A tyrosine lies exposed at the center of this site, with a lysine close beside it: an aromatic face and a positive charge within reach of the same binder loop. Around them run strands carrying both greasy and polar side chains, and at one edge a loop ends in histidine, alanine and aspartate. The target is a tail protein known from metagenomes, and the sequence shown may be only one domain of it. The binder is a nanobody, a single antibody domain that makes contact mainly through three loops, CDR1, CDR2 and CDR3. Every structure here is a computer model, and every verdict on binding is a score computed from such models, not a measurement.

Target sequence: MPGETDQVKWRGVRPIYGIRGVWPAIDAVRVEAWKSAVGVAIETIYTVPANKKLFIASCFISSRLSANAACYGQVIVTDSGAVVKVYPYIHEYEIAGQMATGMYYMPALEAEAGWLVKVKSSHADLIATGIIHGWLEDA

Starting nanobody: QVQLQESGGGLVEAGGSLRLSCLGSGLTDSVFFLGWFRQAPGKEREFVASITLRDDSTNYADSVKGRFTISRDNAKNTVYLQMSSLKPEDTAVYYCAGDPLYTEFVWGQGTQVTVSS

Predicted complex (target, then binder):
């Protein structure tokens, strides 16, 4: 077997450089975006620009449920044809009130050019505000 | 794949009653609710009523509370919307809607309800 060169692991690749989504590229553009889905609704939080890739570092839902009801808020990522590719976060509710819940991702979740990040609310008494933080890099 | 088919629409006089049916196929444990939306000409589609499949709890838009009742026949995977005290303002295309987790809402093709004065 030629070339079991253990040194290739350390010589040619910095720990962050070989893995996208751990740290933004030097010219990355910050993304902070939110949108509310009021009642039974789905709304677009963010559309990934042409020739870019979105890295989602965190996804949160800030919610208000005005009456006790079994329901949920959810963030999904679809392509331009509404086919779901990633579903970053869901939270179920039952008791009226306000809360914020979410997740961080390491490495960040990836969304391709033209994809849509959306927030979904399942109940007339629910307001679900989907909130993402992340960055754009060239595709 | 969840598929929804509405039936029962038609023409009815104000003050009258009508029952819409929605037959669901491909319903999975991940479907959270079935329900009804409506869209009048030139208006946005609006929520009417839903029934949560896990516990049969119901939810209604304020504009239809006390006049419309949503119910479900589990043996036939059918959801009903019983409409009473109908008003001309209820005239719309009524859509059955399903809410599978992790994806977009699923829609039926719609059934016309026309309330004459």
């Amino acid at each position: 077997m030629p070339g079991e060169t253990d040194q290739v692991k350390w010589r040619g690749v910095r720990p962050i450089y070989g893995i996208r989504g751990v740290w933004p590229a030097i010219d990355a553009v910050r993304v902070e975006a939110w949108k509310s889905a009021v009642g039974v609704a789905i709304e677009t939080i963010y559309t990934v620009p042409a020739n870019k890739k979105l890295f989602i570092a965190s996804c949160f839902i800030s919610s208000r449920l005005s009456a006790n009801a079994a329901c949920y808020g959810q963030v999904i990522v679809t392509d331009s044809g509404a086919v779901v590719k990633v579903y970053p976060y869901i939270h179920e509710y039952e008791i009226a009130g306000q809360m914020a819940t979410g997740m961080y991702y390491m490495p960040a979740l990836e969304a391709e050019a033209g994809w849509l990040v959306k927030v979904k609310s399942s109940h007339a008494d629910l307001i679900a505000t989907g909130i993402i933080h992340g960055w754009l890099e060239d595709a | 794949q969840v598929q929804l088919q509405e039936s029962g629409g038609g023409l009815v006089e104000a003050g009258g009653s009508l029952r819409l049916s929605c037959l669901g196929s491909g319903l999975t444990d991940s479907v959270f609710f079935l329900g009804w939306f409506r869209q009048a000409p030139g208006k946005e589609r609006e929520f009417v009523a839903s029934i949560t499949l896990r516990d049969d709890s119901t939810n209604y838009a304020d504009s239809v509370k006390g006049r419309f009742t949503i119910s479900r026949d589990n043996a036939k995977n059918t959801v009903y919307l019983q409409m009473s005290s109908l008003k001309p303002e209820d005239t719309a295309v009524y859509y059955c809607a399903g809410d599978p987790l992790y994806t977009e809402f699923v829609w039926g093709q719609g059934t016309q309800v026309t309330v004459s004065s």

Residues are numbered sequentially along each chain, not by an antibody scheme. The tyrosine is the target's Y72 and the lysine is its K120. In the starting model, the binder's D99, in CDR3, forms a hydrogen bond with Y72 and a salt bridge with K120, while the binder's F32 and L101 also rest against Y72. Further along CDR3, E104 pairs with the target's K118, and F105 sits among the target's V40, A41 and I42. In CDR2, R54 forms a salt bridge with the target's E92. F33, F37 and F47 add greasy contacts around V40. This starting design is the first reference; whenever an edited design replaces it, that design becomes the reference for the next trial.

Trial 1 makes the edit N59L. N59 is in CDR2, at the edge of the interface, where it touches the target's H123. The edit is inferior by the score, and the reference stays as it was. L59 keeps the contact with H123 and adds one with A124, so contact alone does not account for the drop. One possible reason is that leucine gives up asparagine's polar group at an edge that also holds polar and charged residues.

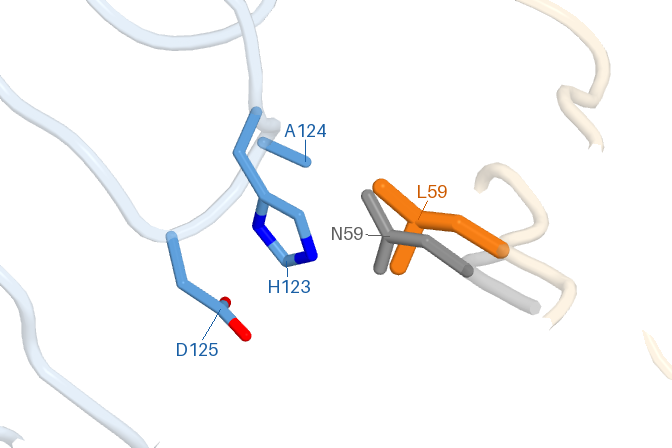
Close-up of N59L, with the old side chain in gray, the new one in orange, and the target's H123, A124 and D125 in blue. Only one of the repeated predictions is pictured each time, with dashes for its possible hydrogen bonds; the text counts only contacts that most of the models share.

Trial 2 tests N59F/D99E. N59 touches H123, while D99 holds both Y72 and K120. The pair is predicted to destabilize the complex by a wide margin, so neither edit is kept. The model no longer settles on a trustworthy placement for the binder, which leaves no new contacts to interpret. Because the two edits arrive together, the trial cannot say which of them does the damage.

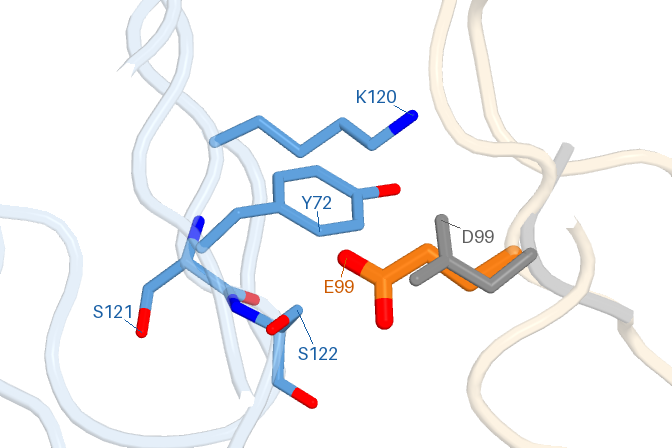
Close-up of D99E, shown with the target's Y72, K120, S121 and S122.

Trial 3 tests S30N/Y102H. S30, in CDR1, has no lasting contact with the target. Y102, in CDR3, makes a hydrogen bond to the target's Q74 through its backbone and lays its ring against Y87 and I90. The double edit is predicted to boost binding, and both changes carry forward into a new reference. N30 still has no lasting contact. H102 keeps the backbone bond, adds a side-chain hydrogen bond to Q74, and gives up I90 while staying against Y87. A polar ring beside a polar glutamine is a plausible source of the gain, but the trial does not separate it from S30N.

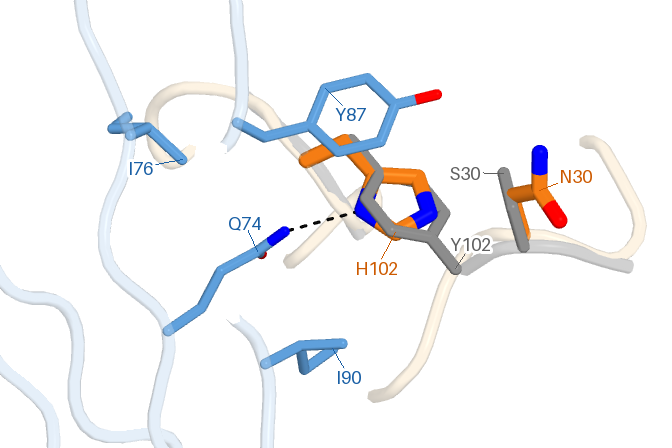
Close-up of Y102H and S30N, shown with the target's Q74, I76, Y87 and I90.

Trial 4 tests F32M/H102W. F32, in CDR1, covers the target's A70, C71, Y72 and S122, and H102 has the contacts just described. By the score this design is far inferior, and the reference does not change. M32 reaches only Y72. W102 keeps the backbone bond to Q74 and touches Q74, Y87, Y89 and I90, but its side chain no longer makes a hydrogen bond to Q74. Lost coverage at 32 and lost polarity at 102 could each contribute, and the trial cannot divide the blame.

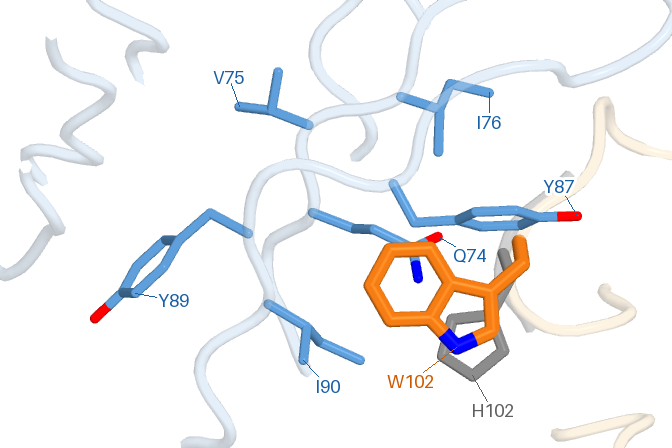
Close-up of H102W, shown with the target's Q74, V75, I76, Y87, Y89 and I90.

Trial 5 makes the edit D55T. D55 belongs to CDR2 but has no lasting contact with the target. The edit leaves predicted binding essentially unchanged, and the reference is kept. T55 has no lasting contact either, which fits a position that contributes little directly to the interface.

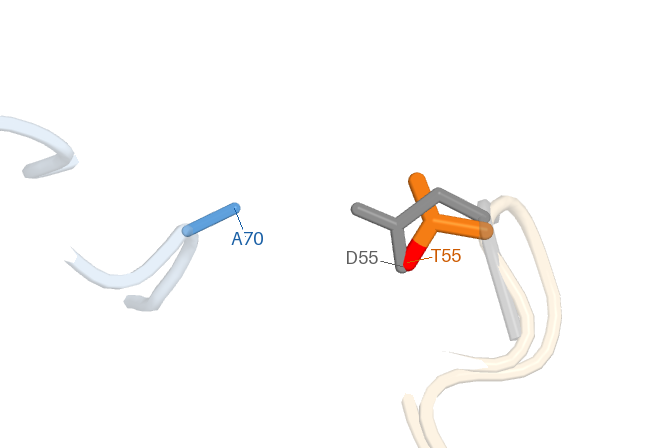
Close-up of D55T, shown with the target's A70.

Trial 6 makes the edit D99T. The aspartate it replaces bonds to Y72 and pairs with K120. The change is predicted to diminish binding severely, and it is dropped. The model finds no dependable placement for the edited binder. Threonine is polar but uncharged, so it cannot form a salt bridge with K120, and that loss is a likely part of the problem.

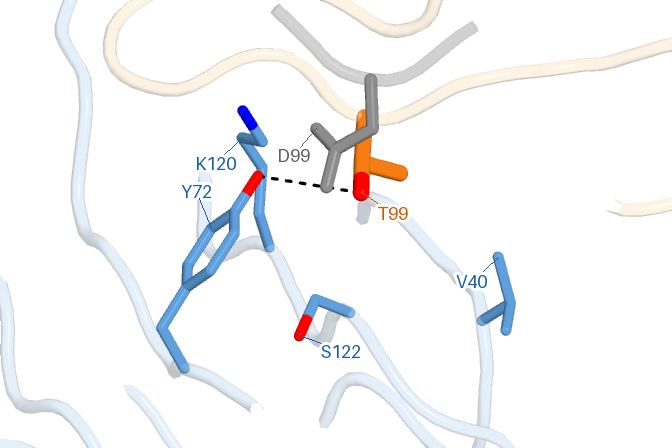
Close-up of D99T, shown with the target's V40, Y72, K120 and S122.

Trial 7 puts an aromatic residue at the same place, with D99Y. The reference residue is still the aspartate that joins Y72 and K120. This edit, too, is predicted to destabilize the complex strongly, and the reference stands. Again no reliable placement emerges. Tyrosine is much larger than aspartate and carries no negative charge for the lysine, so both size and charge may count against it.

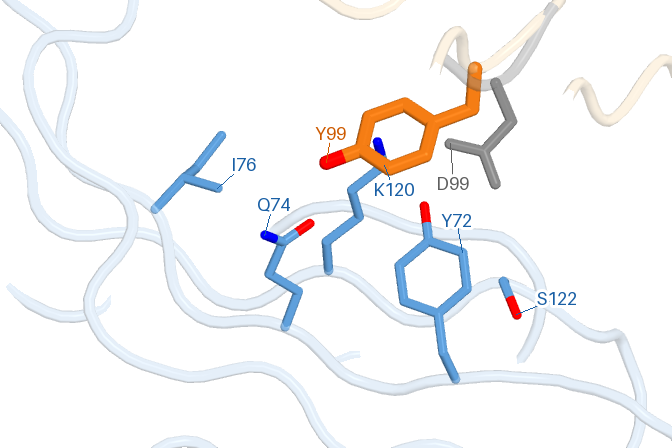
Close-up of D99Y, laid onto the earlier design's pose, with the target's Y72, Q74, K120, I76 and S122.

Trial 8 makes the edit F32W. F32 lies in CDR1 against A70, C71, Y72 and S122. The edit is superior by the score, and W32 joins the reference. The tryptophan still covers A70, C71 and Y72, but it touches E92 in place of S122. Its broader aromatic surface probably suits this patch around Y72.

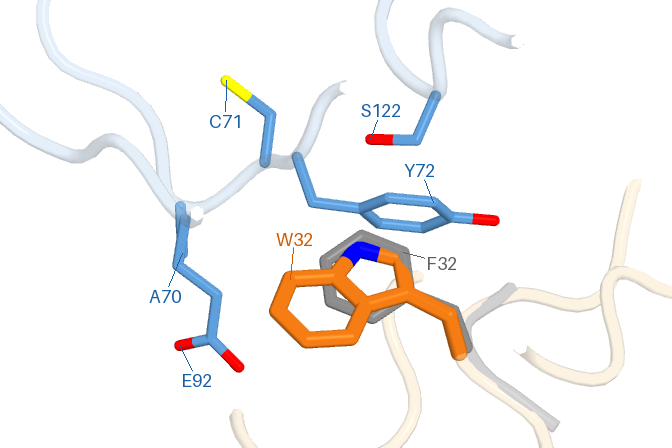
Close-up of F32W, shown with the target's A70, C71, Y72, E92 and S122.

Trial 9 makes the edit D99R, replacing the acid that contacts Y72 and K120 with a base. Predicted binding falls sharply, and the edit is not kept. The model gives no dependable placement. Arginine's positive charge would be expected to repel K120, where aspartate attracts it.

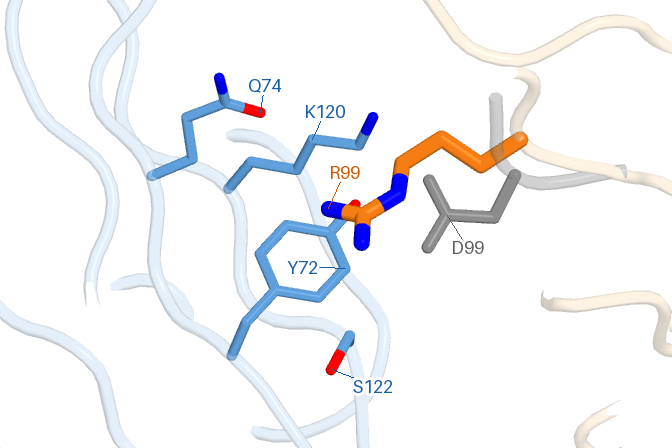
Close-up of D99R, laid onto the earlier design's pose, with the target's Y72, Q74, K120 and S122.

Trial 10 makes the edit T103D. T103, in CDR3, touches the target's V84 and makes a hydrogen bond to K120 through its backbone. The edit is predicted to stabilize the complex, and D103 becomes part of the reference. D103 has the same two contacts as T103. Nearby, E104 gains a contact with T78 while F105 loses one with V40. These small exchanges do not explain the improvement, and no salt bridge from D103 appears in the model.

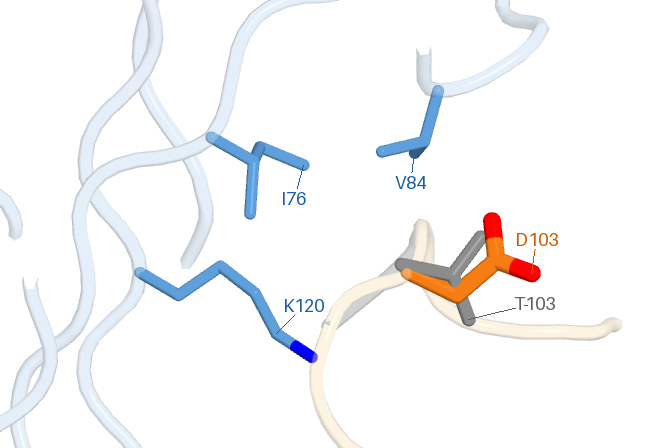
Close-up of T103D, shown with the target's I76, V84 and K120.

Trial 11 makes the edit L101P. L101 sits in CDR3 and rests against Y72. The edit is inferior by the score, so leucine stays. P101 still touches Y72, which means the direct contact does not explain the loss. Proline restricts the backbone, and that may disturb a loop whose neighboring residues hold the target.

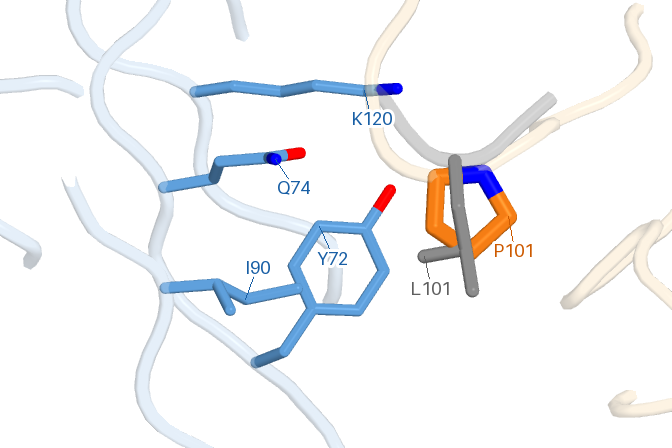
Close-up of L101P, shown with the target's Y72, Q74, I90 and K120.

Trial 12 makes the edit R54L. In CDR2, R54 forms a salt bridge with the target's E92. Replacing it is predicted to diminish binding, and the arginine is retained. L54 has no lasting contact with the target. Leucine has no charge to offer E92, so the missing salt bridge is the likeliest reason for the decline.

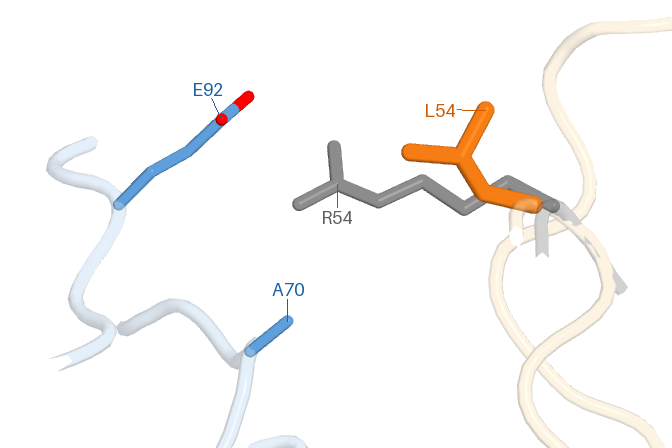
Close-up of R54L, shown with the target's A70 and E92.

Trial 13 makes the edit D103S. D103 touches V84, and its backbone bonds to K120. The score barely distinguishes the two designs, and the reference keeps its aspartate. S103 retains the backbone bond but loses V84. Since an uncharged serine does about as well, a negative charge at 103 does not appear to be essential.

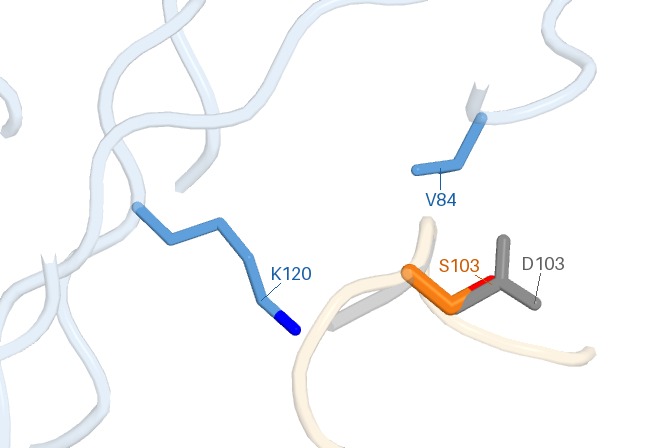
Close-up of D103S, shown with the target's V84 and K120.

Trial 14 makes the edit N59K. In the current reference, N59 touches both H123 and A124. The edit is predicted to boost binding, and K59 enters the reference. The lysine keeps those two contacts and reaches D125, where it forms a salt bridge. Opposite charges meeting at this edge offer a simple explanation for the gain.

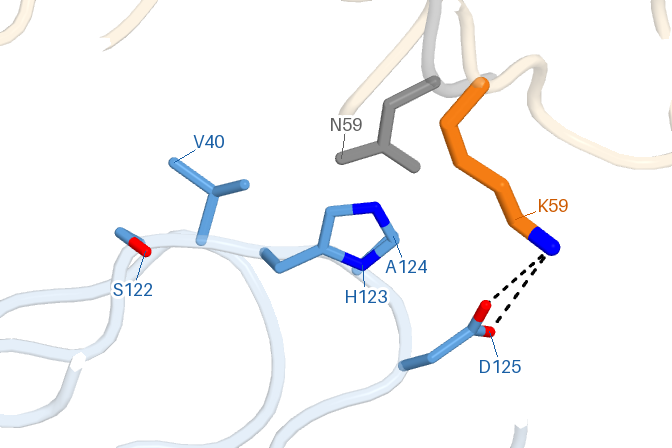
Close-up of N59K, shown with the target's V40, S122, H123, A124 and D125.

Trial 15 makes the edit D99E, this time alone. D99 still bonds to Y72 and pairs with K120. The edit is predicted to destabilize the complex by a large margin, and aspartate remains. The model again yields no trustworthy placement. Glutamate has the same charge but a longer side chain, which suggests that length matters here as well as charge.

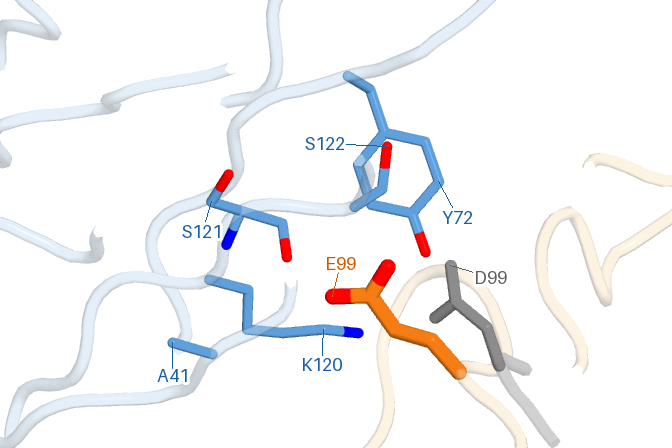
Close-up of D99E, shown with the target's A41, Y72, K120, S121 and S122.

The overall best is the reference as it now stands, carrying S30N/F32W/N59K/Y102H/T103D. It is far superior to the starting design by the score, and its modelled interface is a confident one.

Final nanobody: QVQLQESGGGLVEAGGSLRLSCLGSGLTDNVWFLGWFRQAPGKEREFVASITLRDDSTKYADSVKGRFTISRDNAKNTVYLQMSSLKPEDTAVYYCAGDPLHDEFVWGQGTQVTVSS

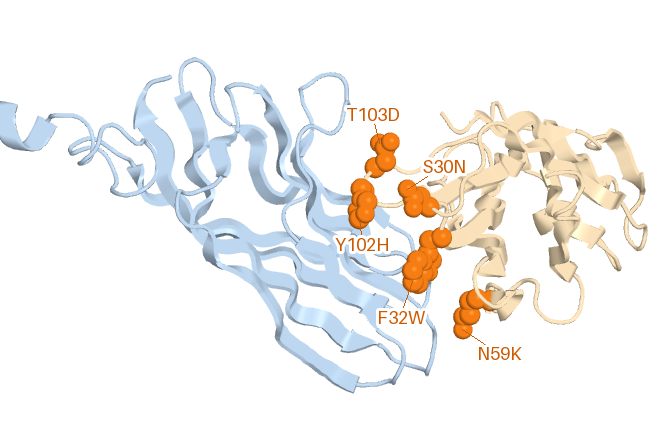
The whole final complex, with the target in pale blue, the binder in pale orange, and the side chains that differ from the start as orange spheres.

What the predictions favor is a binder built around Y72 and K120. Position 99 needs a short acid: aspartate meets both target residues, and glutamate, threonine, tyrosine and arginine all score far worse in its place. Position 32 calls for a broad aromatic, with tryptophan preferred to phenylalanine; methionine covers less, though it was tried only alongside another edit. At 101, leucine is favored over proline.

Charge matters at the edges too. Position 54 favors a positive side chain for E92, and position 59 favors a lysine that can reach D125, whereas leucine does poorly at either place. At 102, histidine's polar ring suits Q74, and tryptophan looks risky, but both were tested only in pairs, so this lesson is tentative. Position 103 accepts aspartate or serine about equally, for reasons the contacts leave open, and position 55 seems free to vary.

F33, F37, F47, P100, E104 and F105 also hold the target in the final model, but none was edited, so how much each contributes remains untested. For this target, then, the predictions advise keeping the acid at 99, matching charges at the edges, and avoiding changes that stiffen CDR3 or trade a salt bridge for grease.